Nanobody variants against a bacterial polymerase nucleotidyl transferase domain-containing protein

Target sequence: MVERIKLTELLKEFRTGLETVYGSQLKGLYLFGSYARGEQDEESDVDMLVVVNDFESYYAEIHRTGQLMSDLSLKYSVTLCEVFIKEADWRHGDTPFLMNVRSEAIAA

Starting nanobody (VHH): EVQLVESGGGLVQPGRSLTLSCAASGFTIEYYIAGWYRQAPGKQRELVAAILLTKIYYADSVKGRFTISRDNAKNSIYLQMNSLRPEDTALYYCAADDLEDGGSYWGQGTQVTVSS

Here is the predicted structure of the unmutated complex.
């Protein structure tokens, strides 16, 4: 119960932070991994899929959100992790990792 | 041009260990979601482990027993499989997902058989 409330607060702050960084280019945000499956433990990462309209350099997106990720991880005492994907790939792609994430992803 | 080549499969007894290797050529594996997938007879292919930059993902069934790693100098990923069980018997594939261009590459697979 308390962990669920903190997770909800974390996800809301993360979405707000991403909206500041990306504006209309933010196309979706999904929880996946053990937290999405309800199988998390104390050492589990909070795994987030960040859907953006487009990007040319994956590393640049990591850098663009680095402070946000660090601040929230510290505030909530969790490891917050992100995977970026282009909107077109999320909607239409069939790569192996992506298919696995879709099977468990929860809109945040 | 682009290739993923797996090696290290074989027949082993339960409780033993194996190390799988996957060498990439034609692209830099570090910038891809690289991972191991397996398919047992009569089952669907499933994720075993994947690595992206510094983040590692494992299927729940292998956590604590399997370790994925990447050696950027050798452009390779590895799967250390400890405490093997008969249920780990499968054809193991290396795959790499290109997050920037949306494609994927697959190896041909290496068989792992765990039986007495």
């Amino acid at each position: 119960m308390v962990e669920r409330i903190k997770l909800t607060e974390l996800l809301k702050e993360f979405r707000t932070g991403l909206e500041t960084v990306y504006g209309s280019q933010l196309k979706g945000l999904y929880l996946f991994g053990s937290y999405a499956r309800g199988e998390q433990d104390e050492e589990s990462d909070v795994d987030m899929l960040v859907v953006v309209n487009d990007f040319e350099s994956y590393y640049a997106e990591i850098h663009r959100t680095g402070q946000l990720m660090s601040d929230l991880s510290l505030k909530y005492s969790v490891t917050l992790c992100e995977v970026f994907i282009k909107e077109a790939d999320w909607r239409h792609g069939d790569t192996p990792f992506l298919m696995n994430v879709r099977s468990e992803a929860i809109a945040a | 041009e682009v290739q993923l080549v797996e090696s290290g499969g074989g027949l082993v007894q339960p409780g033993r260990s194996l190390t799988l290797s996957c060498a990439a050529s034609g692209f830099t594996i570090e910038y891809y979601i690289a991972g191991w997938y397996r398919q047992a007879p009569g089952k669907q292919r499933e994720l075993v482990a994947a690595i992206l930059l510094t983040k590692i993902y494992y299927a729940d069934s292998v956590k604590g027993r399997f370790t994925i790693s990447r050696d950027n100098a050798k452009n390779s990923i590895y799967l250390q499989m400890n405490s093997l069980r008969p249920e780990d018997t499968a054809l193991y594939y290396c795959a790499a997902d290109d997050l920037e261009d949306g494609g994927s590459y697959w190896g041909q697979g290496t068989q792992v058989t765990v039986s007495s």

Residues are numbered sequentially along each chain, not by an antibody scheme. In the starting model, binder I33, Y37, A50, Y57, D97, S104 and W106 gathered around target T95, P96 and F97. Binder L52, L53, L99 and E100 lay against target Y58, while binder K55 formed salt bridges with target D45 and D47, and binder D60 with target R37. All structures and binding effects described here were computed rather than measured. Each trial was compared with the parent sequence, the best design up to that point.

Trial 1. D97->G/S104->T, both in CDR3, was predicted to be severely damaging. Binder D97 had rested on target T95 and P96, hydrogen-bonding to T95 and the F97 backbone, and binder S104 had also touched T95. The variant could not be placed reliably. Glycine cannot supply side-chain hydrogen bonds, a plausible cause, although the threonine may have contributed.

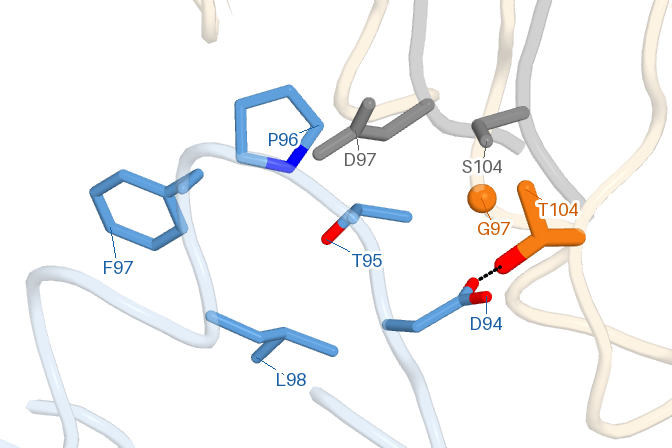
D97->G/S104->T beside target T95, P96 and F97, with old side chains in gray, new ones in orange and target residues in blue. Here and below, any dashes link polar atoms that lie close in one sampled model; the text counts only contacts that most of the models share.

Trial 2. L99->Y scored below the parent sequence. The CDR3 leucine had lain against target Y58, and the tyrosine variant had no dependable binding geometry. A larger, more polar ring may fit poorly there, but no modelled contact could confirm this.

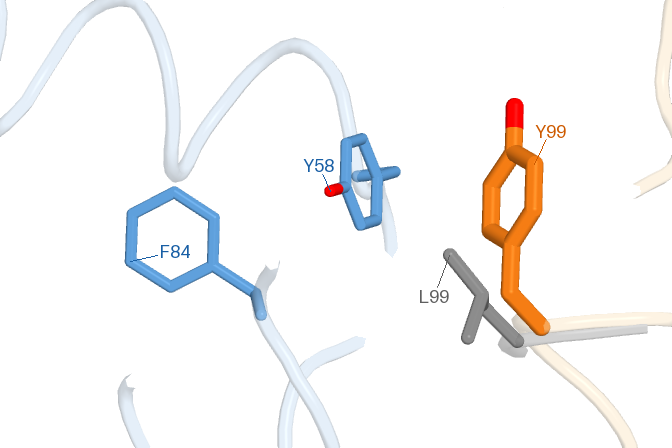
L99->Y with target Y58 and F84.

Trial 3. I33->V/Y57->F was predicted to be beneficial and was carried forward. In CDR1, V33 kept the contact with target F97; in CDR2, F57 met target F32 and F97 as the tyrosine had. Shedding a hydroxyl and a little bulk may suit this aromatic patch, but the contact partners were unchanged and neither change can take sole credit.

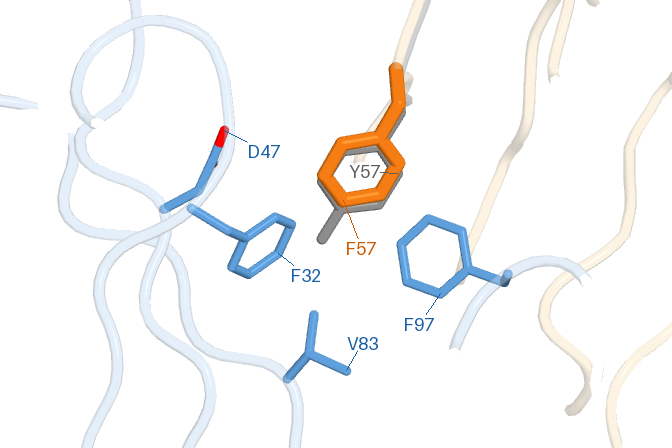
Y57->F among target F32, D47, V83 and F97.

Trial 4. V33->I/S104->L gave a predicted loss. Binder I33 still touched target F97, and L104 took over the serine's contact with target T95. However, the hydrogen bonds from binder Y37 to the target F97 backbone and from binder D97 to target T95 disappeared, as did the contact of binder A50 with F97. The added bulk may have nudged the surfaces apart.

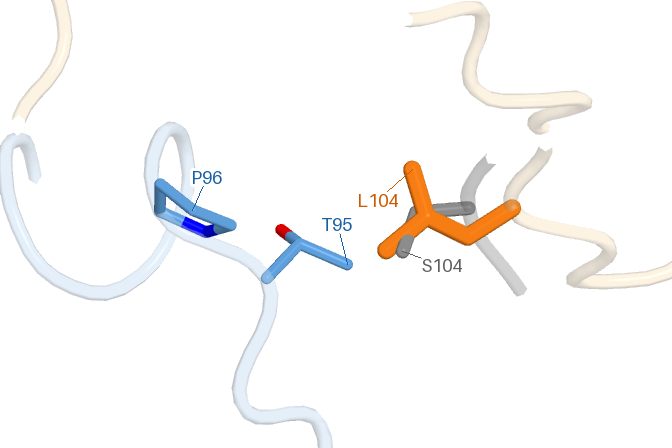
S104->L next to target T95 and P96.

Trial 5. K55->R/E100->D was expected to reduce affinity sharply, despite preserving both charges. In CDR2, R55 stayed against target C81 but lacked the lysine's salt bridges to target D45 and D47. In CDR3, D100 kept the hydrogen bonds to target Y58 and K86 but lost the glutamate's packing against S57 and Y58. Side-chain length and shape appeared to matter at one or both positions.

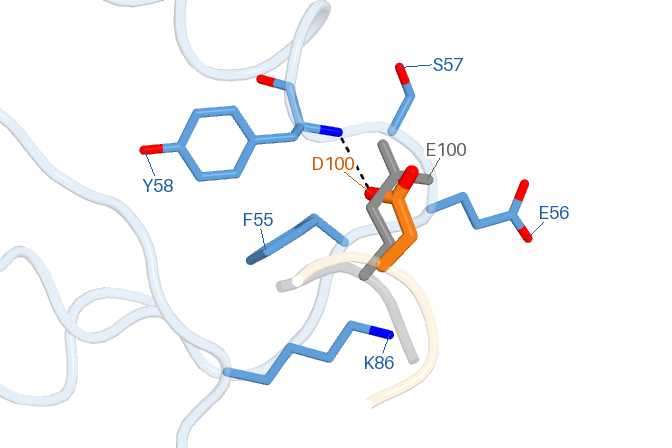
E100->D with target S57, Y58 and K86.

Trial 6. Y58->R, in the binder's CDR2, was predicted to be advantageous and entered the parent sequence. Both side chains only grazed target R37, and binder L53 lost its contact with target Y58. These contacts did not explain the gain.

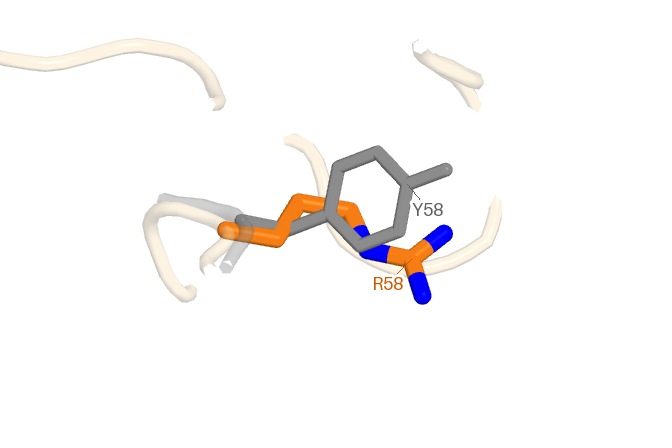
Binder Y58->R, with no target residue near enough to be drawn.

Trial 7. F57->H scored far below the parent sequence. Binder F57 had nestled against target F32, D47 and F97, whereas histidine merely brushed target C81. The smaller, polar ring was probably a poor partner for the two target phenylalanines.

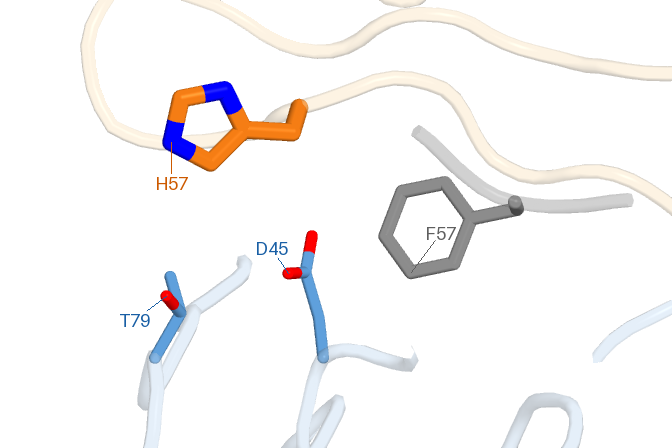
F57->H with target D45 and T79, the old binder superimposed on the new pose.

Trial 8. Y31->L/E100->P was predicted to be strongly deleterious. In CDR1, L31 did not maintain the tyrosine's contact with target Y59. Binder P100 kept a backbone hydrogen bond to target K86 and met F55, but gave up the packing against target S57 and Y58 and the bond to the Y58 backbone. Binder A50 also parted from target F97. Proline may have both removed useful contacts and distorted CDR3.

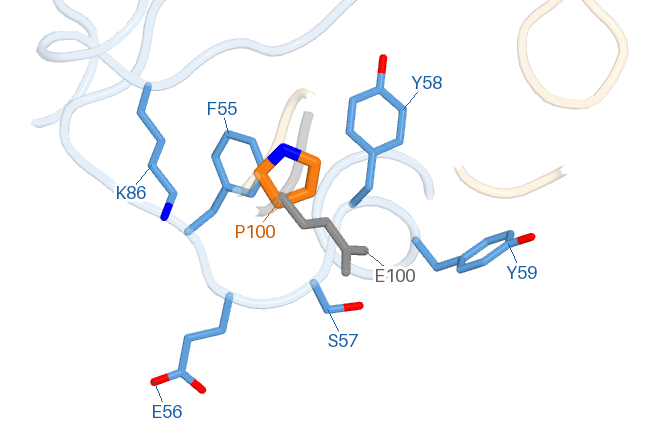
E100->P beside target F55, S57, Y58 and K86.

Trial 9. A50->E/D97->G brought a large predicted loss. Both original binder residues had touched target F97, and no trustworthy complex emerged without them. Placing a charge against that ring and removing the aspartate's hydrogen bonds were both plausible causes.

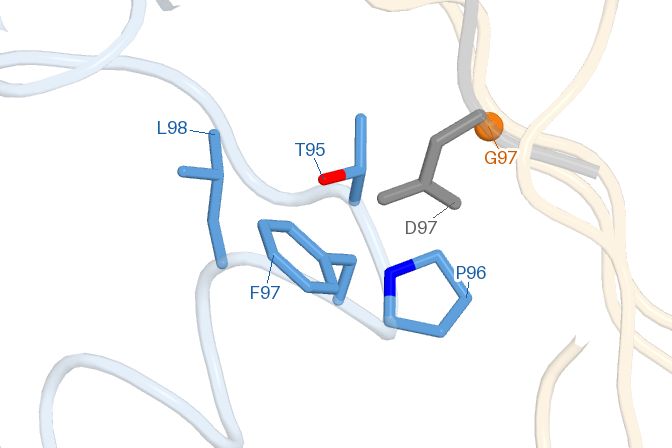
D97->G with target T95, P96, F97 and L98.

Trial 10. D97->P/G102->N was predicted to be highly damaging. Binder G102 had only skimmed target D89, whereas D97 had engaged target T95, P96 and F97. The variant's placement was uncertain. Proline lacks the aspartate's hydrogen-bonding side chain, and either change could have restricted the shape of CDR3.

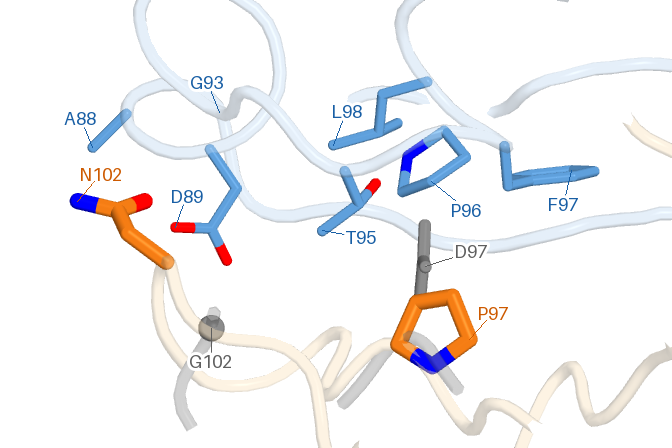
D97->P/G102->N with target D89, T95, P96 and F97.

Trial 11. D97->N/S104->G was expected to reduce affinity greatly. Binder N97 kept the hydrogen bond to the target F97 backbone but lost the one to T95, along with packing against P96 and F97. Binder G104 scarcely reached target T95, where serine had met both T95 and P96. Binder F57 gained target V83, but binder Y31 and A50 lost their contacts. Even an amide may be a poor substitute for D97, though the glycine confounded that reading.

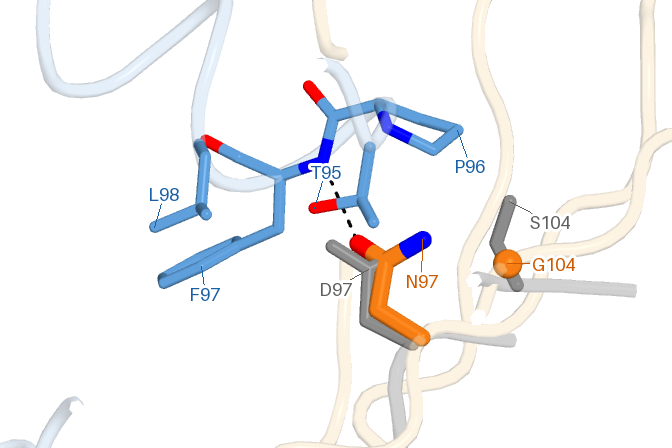
D97->N/S104->G near target T95, P96 and F97.

Trial 12. I29->L/Y31->G scored above the parent sequence, and both CDR1 changes were kept. Position 29 made no consistent target contact before or after, and glycine gave up the tyrosine's contact with target Y59. The contacts offered no reason for the gain; an effect on loop shape was possible.

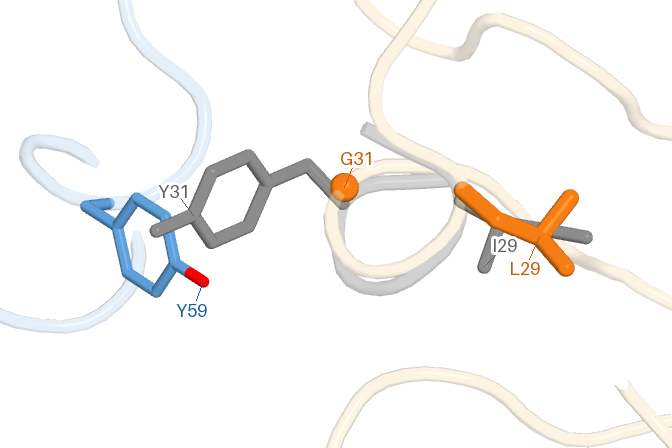
I29->L/Y31->G with target Y59.

Trial 13. V33->D was predicted to be severely deleterious. Binder V33 had sat against target F97, and the aspartate variant had no well-defined binding mode. Burying a carboxylate beside a nonpolar ring was the likely cost.

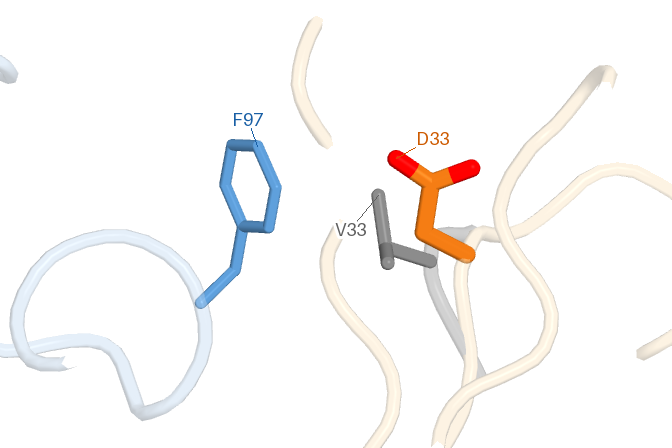
V33->D beside target F97.

Trial 14. L53->F/D97->Y produced a large predicted loss. In CDR2, F53 extended the leucine's contact with target Y59 to include Y58 and I62. Binder Y97 touched target T95, F97 and L98 but made neither of the aspartate's hydrogen bonds. Binder Y37 lost its bond to the target F97 backbone, and binder A50 and D60 no longer packed against target F97 and E39, respectively. Disruption around position 97 probably outweighed any value in the added packing.

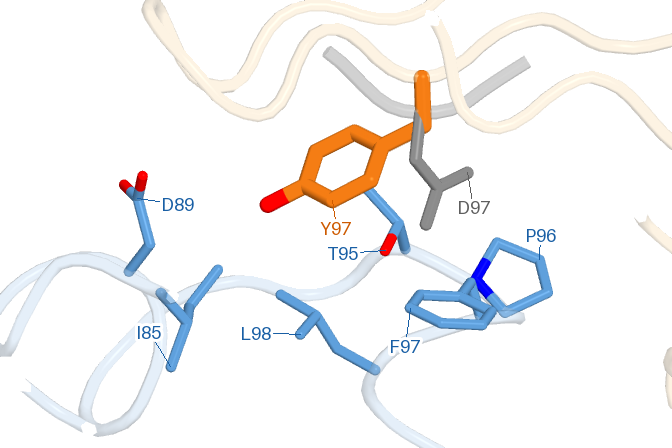
D97->Y among target T95, P96, F97 and L98.

Trial 15. S104->M scored far below the parent sequence. Methionine kept the serine's contacts with target T95 and P96 and added D94, while binder A50 separated from target F97. This single change suggested that a long side chain here disturbs the neighbouring fit.

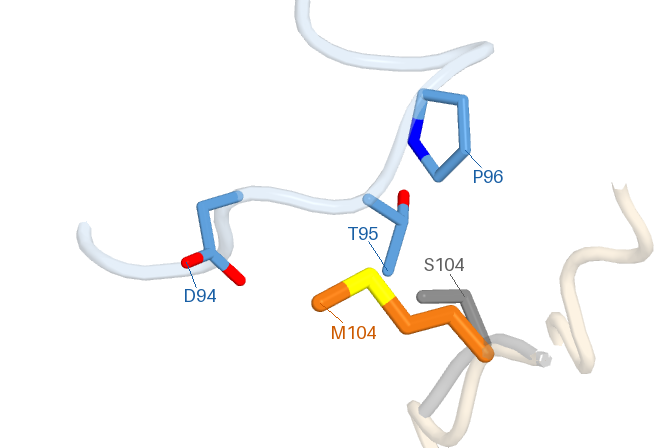
S104->M next to target D94, T95 and P96.

Trial 16. K55->R/E100->D, repeated on the newer parent sequence, was again predicted to be very damaging. This time binder R55 retained the salt bridges to target D45 and D47, while D100 again kept its hydrogen bonds but lost packing against target S57 and Y58. That shared loss pointed to the shorter aspartate, although neither change was tested alone.

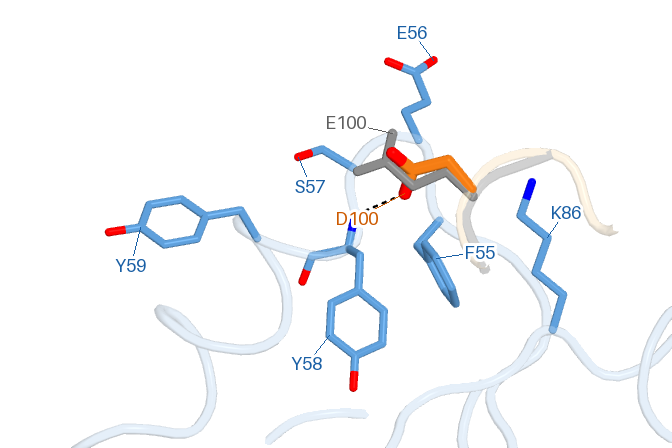
E100->D with target S57, Y58, Y59 and K86.

Trial 17. D97->W was expected to reduce affinity steeply. Tryptophan spread over target I85, T95, F97 and L98 without the aspartate's hydrogen bonds. As in trial 14, binder Y37 lost its hydrogen bond, and binder A50 and D60 lost packing. A broad aromatic surface apparently could not replace a compact polar fit.

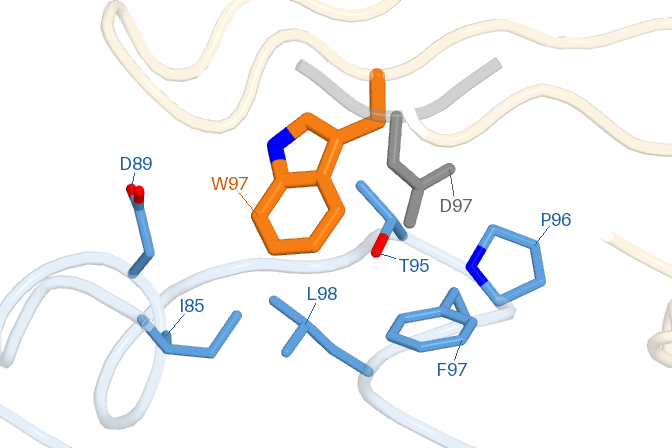
D97->W among target I85, T95, F97 and L98.

The best design came from trial 12, carried I29->L/Y31->G/I33->V/Y57->F/Y58->R and scored far above the start, with a confidently predicted interface.

Final sequence: EVQLVESGGGLVQPGRSLTLSCAASGFTLEGYVAGWYRQAPGKQRELVAAILLTKIFRADSVKGRFTISRDNAKNSIYLQMNSLRPEDTALYYCAADDLEDGGSYWGQGTQVTVSS

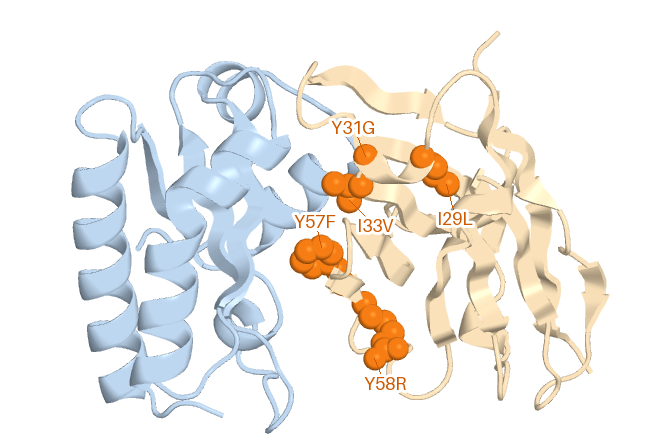
The whole final complex, with the target in pale blue, the binder in pale orange and side chains that differ from the start as orange spheres.

The predictions favored a close fit around target T95, P96 and F97. Binder D97 and Y37 supplied hydrogen bonds, V33, A50 and F57 gave target F97 nonpolar surroundings, and a small S104 lay alongside. Every variant replacing D97 fared far worse. Framework residues Y37, L47 and W106 contacted the target but were never varied.

Around target Y58, the models favored leucine at binder position 99 and the reach of glutamate at 100, while the best design kept binder K55 paired with target D45 and D47. Binder L29, G31 and R58 accompanied predicted gains without a clear interface role. The predictions argued against charged or more polar side chains at binder positions 33, 50 and 57, against bulk at 97, 99 and 104, and against assuming that a charge-preserving swap is harmless.